Student: The target is a DUF2487 domain-containing protein from Bacillaceae: MKWVPQDIDMYLQAKEYVDTAVLPLLPVSFDEDMKQTASMTEFITILSIQLERQLKGRLLLLPGFSYLKSVEEDKLVEHLKVWETKILQKGFKHVFYVTSDSQWKTRENDLNGPLIWLPSLPLENMDEQYKTSILEEQVKQLLNIFIQKWRENEEM

The starting design is a 71-residue minibinder: NPTKAERIASLLESTEIDVEAILEWGAEQLENAADNGDDDDEVEKIISFTALTIAKNLEDFLIRVREILEE

Structure prediction before any mutation:
């Protein structure tokens, strides 16, 4: 289920079956890495939509958490914890974070929900055949990692 | 205002962190492929994607360094 009114109507009718929230982490930078953060955001957005298509019976894909990379990491973690607390209080059993920003790899222990880190690849300079093959493989890898972490996170 | 040298040093540090993360990810996917009994074609795709992603990160770094030096 996606963050659109029609899907929210379905979620409200079937809350007990939609136990997982996914929050993409979308970096924005106005420094030397501006183009790289745009590529990360594009790539993670595409993969998150495909993940939802594969698992849409159990999962609510939230709007991306957009953040400035220049903001102190501790402040970003505090903001994510507000989201996490609210999501868990709403009755979601699982909260997953999906990102290509490497700075989150050192902060995953500060969050209760699993963090999935993926390499991002700039799509704008690729052959269409190569791009399609790469995206299909990345969706497969994301799905495999998600299912593994989902099984691990179901153990309380 | 940061100097050209400081800007390049920051880019180098972030690129090293990203490349290390990609290598760790690739190694994890190869372990998962072995555990799942995936065939040689799937293993080759993981290796090729990991290598391509690293090459693109290094290319972007080199391009950005050249741009800074030419300002």
């Amino acid at each position: 289920m996606k963050w659109v009114p029609q899907d929210i109507d379905m979620y409200l009718q079937a809350k007990e079956y939609v136990d997982t929230a996914v929050l993409p982490l979308l970096p924005v930078s106005f420094d030397e890495d501006m183009k790289q953060t745009a590529s990360m955001t594009e790539f993670i957005t595409i993969l998150s939509i495909q993940l939802e298509r594969q698992l849409k019976g159990r999962l609510l894909l939230l709007p991306g958490f957009s953040y400035l990379k220049s903001v102190e990491e501790d402040k970003l973690v505090e903001h994510l914890k507000v989201w996490e607390t609210k999501i868990l209080q709403k009755g979601f059993k699982h909260v997953f974070y999906v990102t290509s920003d490497s700075q989150w790899k050192t902060r995953e222990n500060d969050l209760n929900g699993p963090l999935i880190w993926l390499p991002s690849l700039p799509l704008e300079n690729m052959d269409e055949q190569y791009k399609t093959s790469i995206l299909e493989e990345q969706v497969k890898q994301l799905l495999n990692i998600f299912i593994q972490k989902w099984r691990e996170n179901e153990e309380m | 205002n940061p100097t050209k040298a400081e800007r390049i040093a920051s880019l180098l540090e972030s690129t090293e962190i990203d490349v290390e993360a990609i290598l760790e990810w690739g190694a994890e996917q190869l372990e998962n492929a072995a555990d799942n009994g995936d065939d040689d074609d799937e293993v080759e795709k993981i290796i090729s994607f990991t290598a391509l992603t690293i090459a693109k990160n290094l290319e972007d770094f080199l391009i950005r360094v050249r741009e800074i030096l030419e300002e």

Where does it sit?

Tutor: Its two helices cover the target's largely hydrophobic stretch from W117 to P122, flanked by polar residues such as E32, S102 and E137. All structures and binding outcomes here are computed, not measured.

Student: Binder L52 touches target L121 and Y130, T53 touches L121, and R64 pairs with target E32. Does mutating L to A at position 52, T to V at 53 and R to K at 64 compromise recognition?

Tutor: Yes, predicted recognition is severely compromised, with no reliable placement. Shortening the leucine may remove useful packing, but no mutation is isolated.

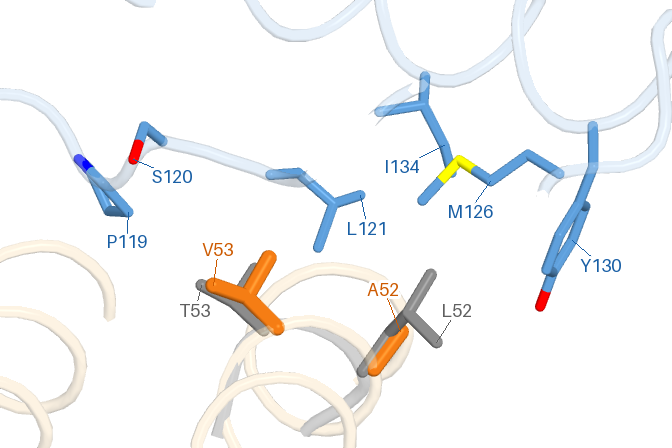
Alanine 52 and valine 53 overlaid on the earlier pose near target L121 and Y130, with old side chains gray, new ones orange and target residues blue. The close-ups each come from a single predicted structure, whose polar contacts are dashed; the text follows the consensus of the predictions, so the two can differ.

Student: Binder D18 hydrogen-bonds to target Q36 and S102, while E42 pairs with K140 near E137. Is the binder worse after D to E at position 18 and E to K at 42?

Tutor: No, it is predicted to bind better and becomes the baseline. The longer E18 reaches target M40 and K69 and bonds to S102's side chain and backbone. K42 has no steady partner but may relieve repulsion from E137.

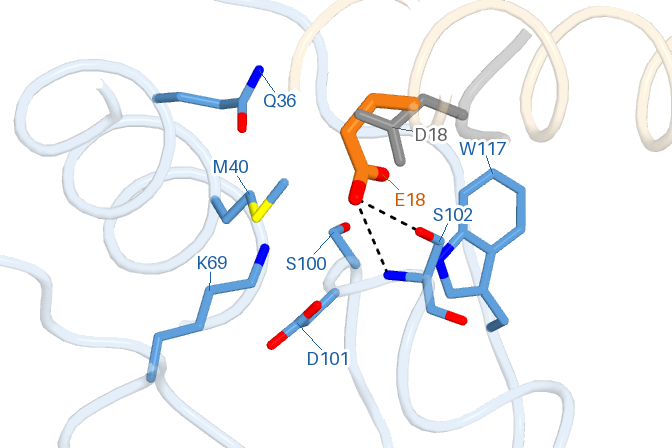
D to E at position 18, with target M40, K69 and S102.

Student: Binder F49 nestles among target P119, L121, I134 and Q138; N57 meets S120's backbone and P122. True or false: F to Y at position 49 with N to Y at 57 costs binding.

Tutor: True; much predicted binding is lost. Both side chains grow, but without a dependable pose, crowding is only a guess.

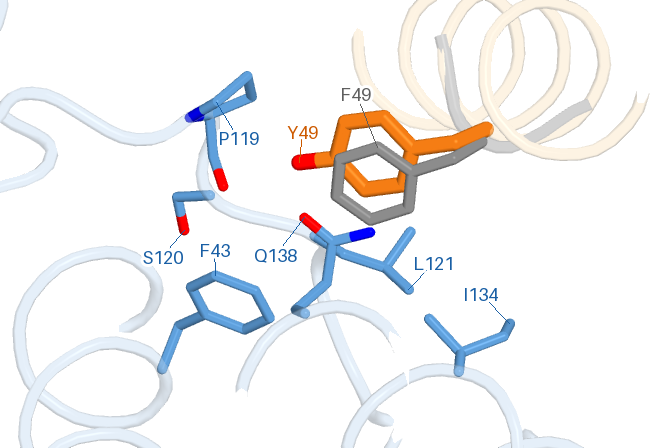
F to Y at position 49, overlaid on the earlier pose near target P119 and L121.

Student: Binder K56 meets target P122 and E124's backbone, beside N57's bond to S120. With K to Y at position 56 and N to Y at 57, does the variant hold on as well?

Tutor: No, it is expected to hold less well. Y56 touches target P122, and Y57 meets target Q36 and S120. Losing the E124 bond and E18's salt bridge may contribute.

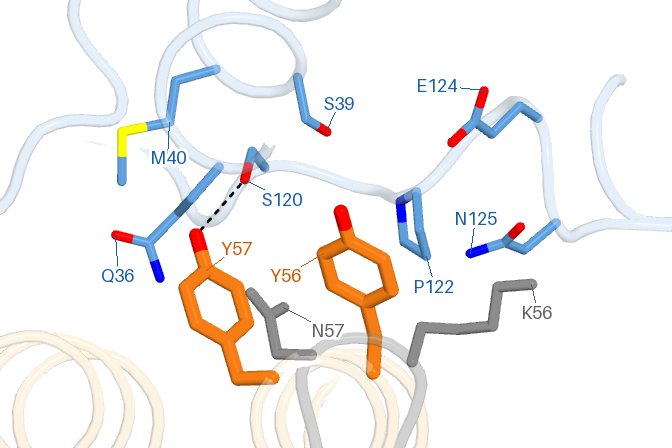
Tyrosines introduced at 56 and 57, with target Q36, S120 and P122.

Student: Is E to D at position 18, by target K69 and S102, with F to Y at 49, against P119, a downgrade?

Tutor: Yes, a large predicted downgrade, with no trustworthy pose. Aspartate's shorter reach may be partly responsible.

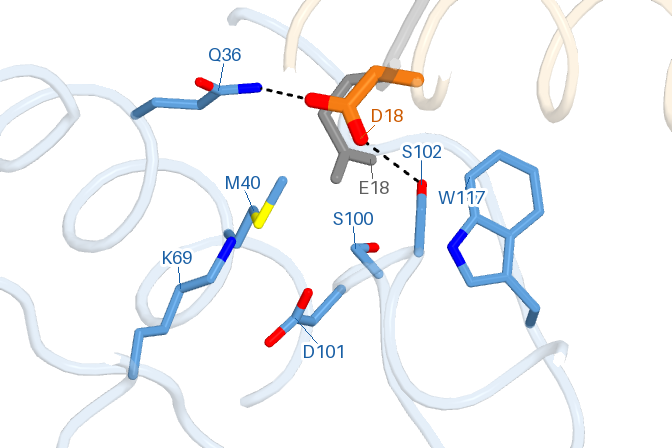
E to D at position 18, with target K69 and S102.

Student: Binder S14 grazes target D33 and Q36, K45 pairs with target E137, and D60 with target K35. Evaluate S to P at position 14, K to L at 45 and D to A at 60: better, worse or equivalent?

Tutor: Much worse, as modelled. A60 touches target P122, but both salt bridges vanish, and proline may distort the first helix.

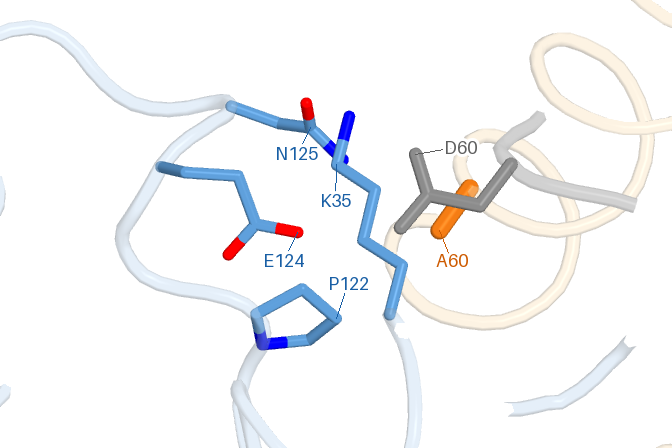
D to A at position 60, with target K35 and P122.

Student: Binder L11 and R64 contact target E32, and E18 pairs with target K69. Do L to F at position 11, E to R at 18 and R to I at 64 compromise recognition?

Tutor: Yes, predicted recognition falls sharply, leaving the placement uncertain. Removing two charge pairs is a plausible cause.

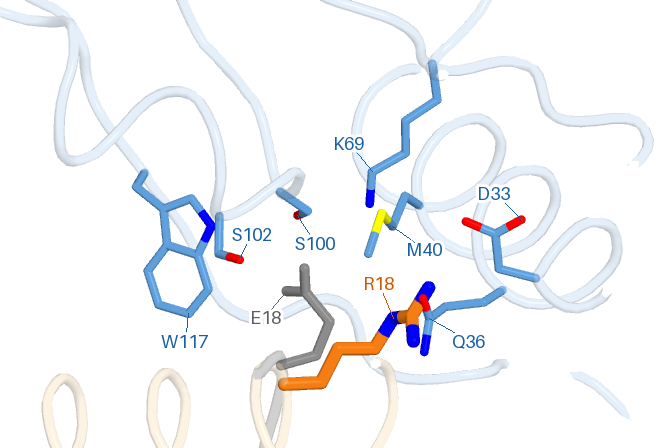
E to R at position 18, overlaid on the earlier pose near target K69 and S102.

Student: Binder I17 brushes target S102, E18 bonds to it, and W25 rests on W117, P119 and Q141. Is the binder worse after I to R at position 17, E to D at 18 and W to F at 25?

Tutor: Yes, it is predicted to bind far worse. R17 touches target S102 and Q103, and F25 still covers W117 and P119. However, D18 falls short of target M40 and K69, again suggesting that reach matters.

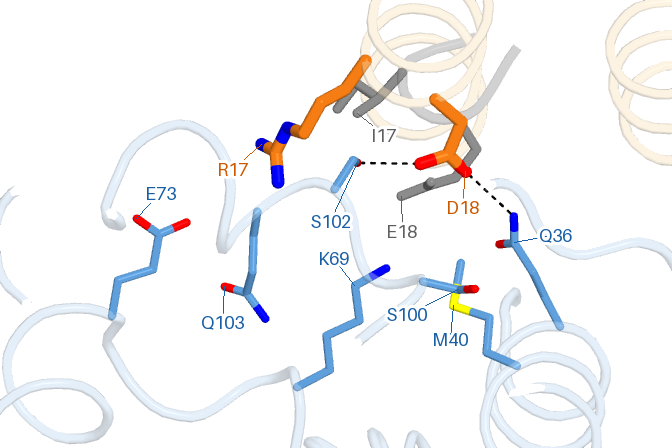
I to R at position 17 and E to D at 18, with target S102 and Q103.

Student: Binder D39 lies in a loop without a steady partner; F49 rests on target P119 and L121. True or false: D to G at position 39 with F to Y at 49 costs binding.

Tutor: True, predicted binding drops. Y49 adds a hydrogen bond to target P119's backbone, while binder L52 leaves L121. The contacts don't clearly explain the loss.

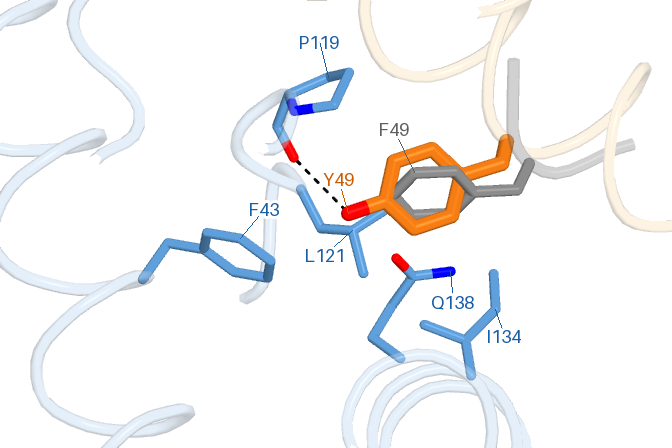
F to Y at position 49, with target P119, I134 and Q138.

Student: Binder L52 touches target L121 and Y130; N57 meets S120 and P122. With L to M at position 52 and N to Y at 57, does it hold on as well?

Tutor: No, its computed hold is weaker. M52 trades target L121 for M126, and Y57 trades P122 for target Q36, perhaps loosening the central packing.

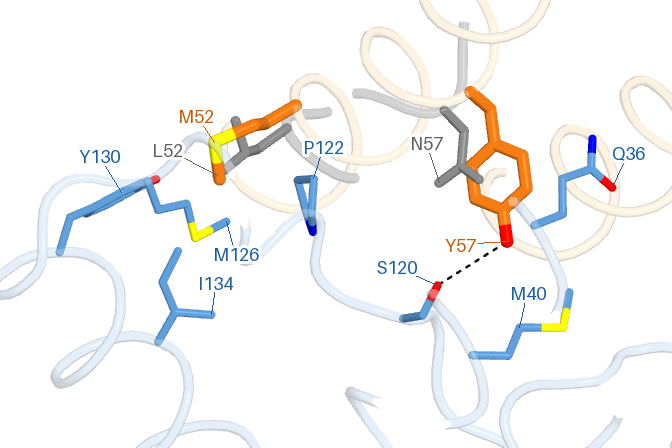
L to M at position 52 and N to Y at 57, with target S120, M126 and Y130.

Student: Binder R7 pairs with target E32, and W25 lies against W117 and P119. Should R to H at position 7 with W to V at 25 count as a downgrade?

Tutor: Yes, a steep one in the prediction, with no settled pose. Histidine is mostly uncharged and valine is small, so both contacts probably suffer.

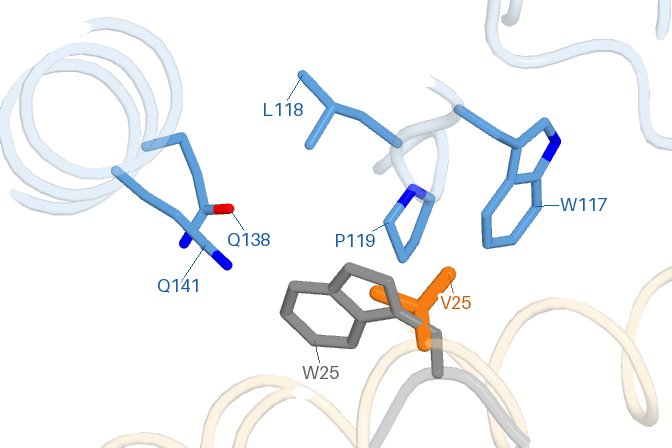
W to V at position 25, overlaid on the earlier pose near target W117 and P119.

Student: Evaluate W to L at position 25, on that same patch, with K to N at 45, where lysine pairs with target E137.

Tutor: A far worse predicted binder, which cannot be placed reliably. Losing the broad ring, the charge or both could explain it.

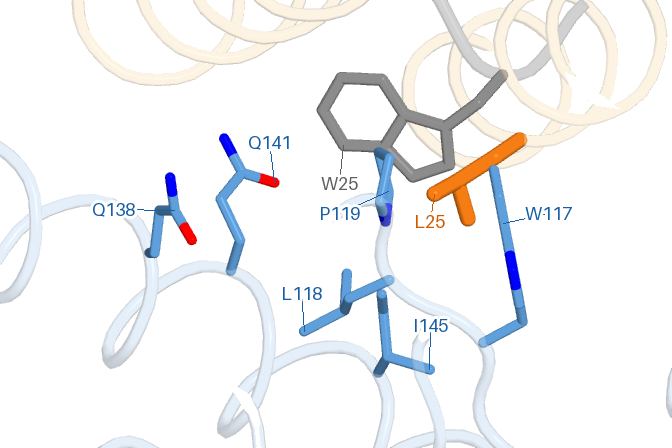
W to L at position 25, with target W117, P119 and Q141.

Student: Binder I22 and F49 touch target P119; K56 meets P122 and E124. Do I to A at position 22, F to Y at 49 and K to Y at 56 compromise recognition?

Tutor: No, predicted recognition improves, and all three enter the baseline. A22 still touches target P119, Y49 bonds to its backbone, and Y56 rests on P122. Both tyrosines also appear in weaker variants, so the smaller A22 may help accommodate them. E18 loses its bridge to target K69, which therefore seems dispensable.

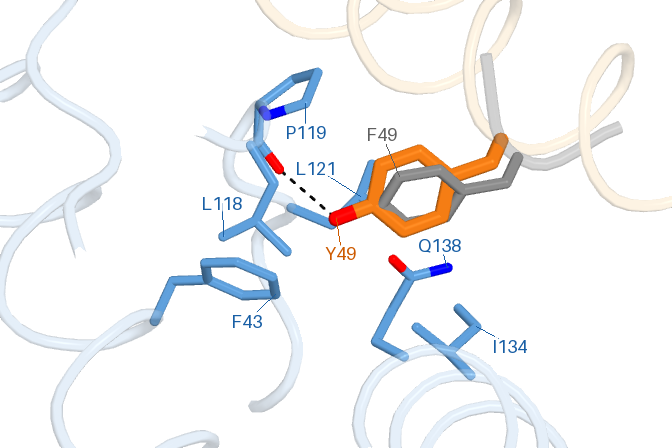
F to Y at position 49, with target L118, P119 and L121.

Student: Binder T53 touches target P119 and L121, and N57 now only skims target Q36. Is the binder worse after T to A at position 53 and N to Y at 57?

Tutor: No, it is predicted to bind better, making this the baseline. A53 just brushes the target, and Y57 hydrogen-bonds to S120. Alanine may leave room for the ring one helical turn away.

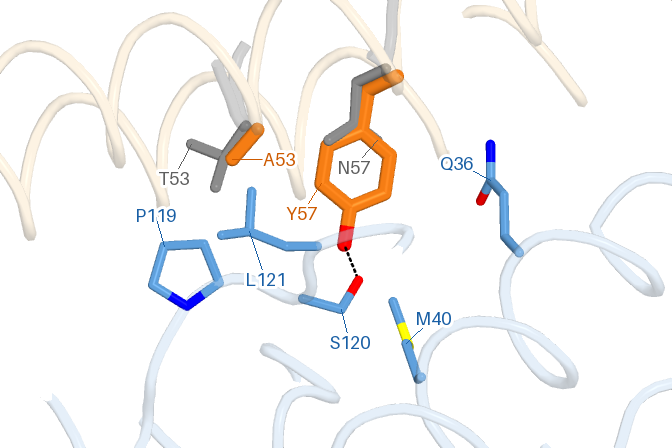
T to A at position 53 and N to Y at 57, with target P119, S120 and L121.

Student: Binder Y49 bonds to target P119, which A53 grazes. True or false: Y to F at position 49 with A to V at 53 costs binding.

Tutor: True, modelled binding declines. F49 keeps the packing without the hydrogen bond, V53 presses on target P119 and L121, and Y57 loses its S120 bond. Either the missing hydroxyl or the added bulk could be responsible.

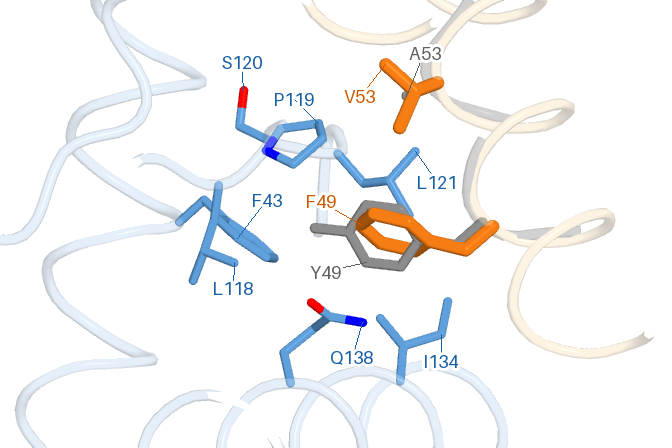
Y to F at position 49 and A to V at 53, with target P119 and L121.

Student: Binder E18 bonds to target S102, and Y57 to S120. With E to W at position 18 and Y to F at 57, does it hold on as well?

Tutor: No, its predicted hold is far weaker. The pose changes, putting W18 against target W117 through P119, and F57 on P119 and L121. The lost hydrogen bonds may help position the helices.

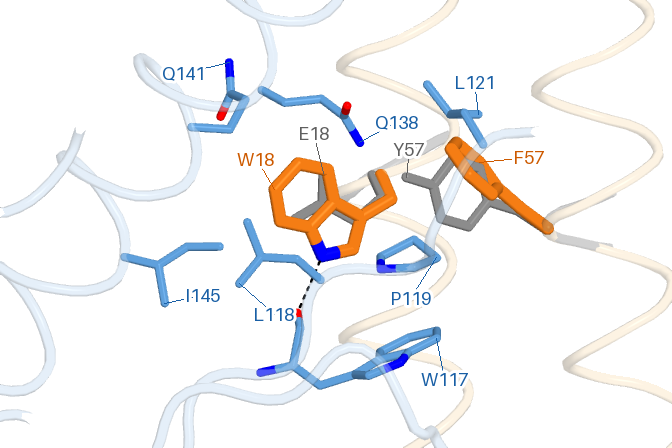
E to W at position 18 and Y to F at 57 near target W117 and L121, with the old binder overlaid on the new pose.

Student: Binder S14 bonds to target Q36, and Y49 sits among P119, L121, I134 and Q138. Is S to A at position 14 with Y to Q at 49 a downgrade?

Tutor: Yes, a major predicted downgrade. A14 loses its hydrogen bond, and Q49 only bonds to target Q138, probably leaving the hydrophobic pocket underfilled.

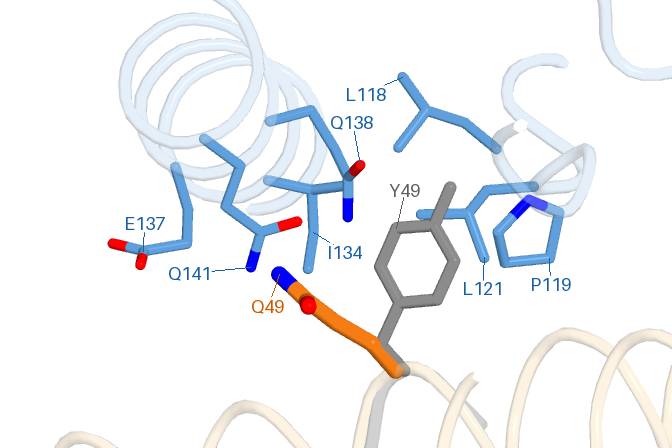
Y to Q at position 49, with target P119, I134 and Q138.

Student: Which design comes out best?

Tutor: The one carrying E18, A22, K42, Y49, A53, Y56 and Y57, predicted to bind far better than the start: NPTKAERIASLLESTEIEVEAALEWGAEQLENAADNGDDDDKVEKIISYTALAIAYYLEDFLIRVREILEE

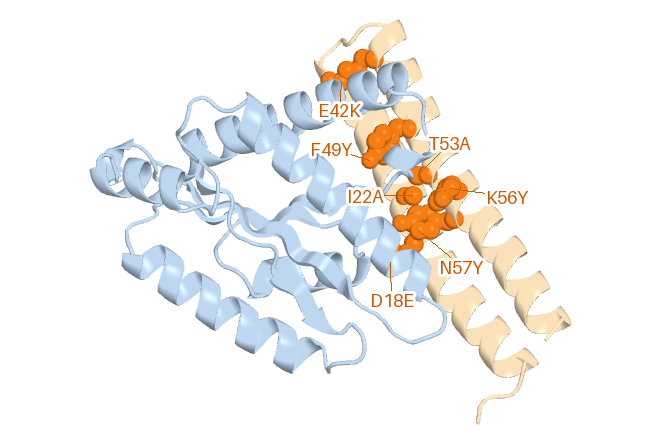
The final complex, with the target pale blue, the binder pale orange and side chains that differ from the start as orange spheres.

Student: What does this target want from a binder?

Tutor: Since mutations come in groups, individual roles are inferred. The predictions favor aromatic binder residues along the target's central stretch: W25 on W117, Y49 at P119, Y56 on P122 and Y57 at S120, with small alanines at 22 and 53 accompanying the tyrosines. Binder L52 adds packing on target Y130.

Around that core, they favor glutamate at 18 reaching target S102, and complementary charges: binder R7 and R64 with target E32, K42 and K45 near target E137, and D60 with target K35. They disfavor shrinking 25, removing the ring at 49, replacing glutamate 18, stripping away complementary charges, and adding tyrosines without making room nearby.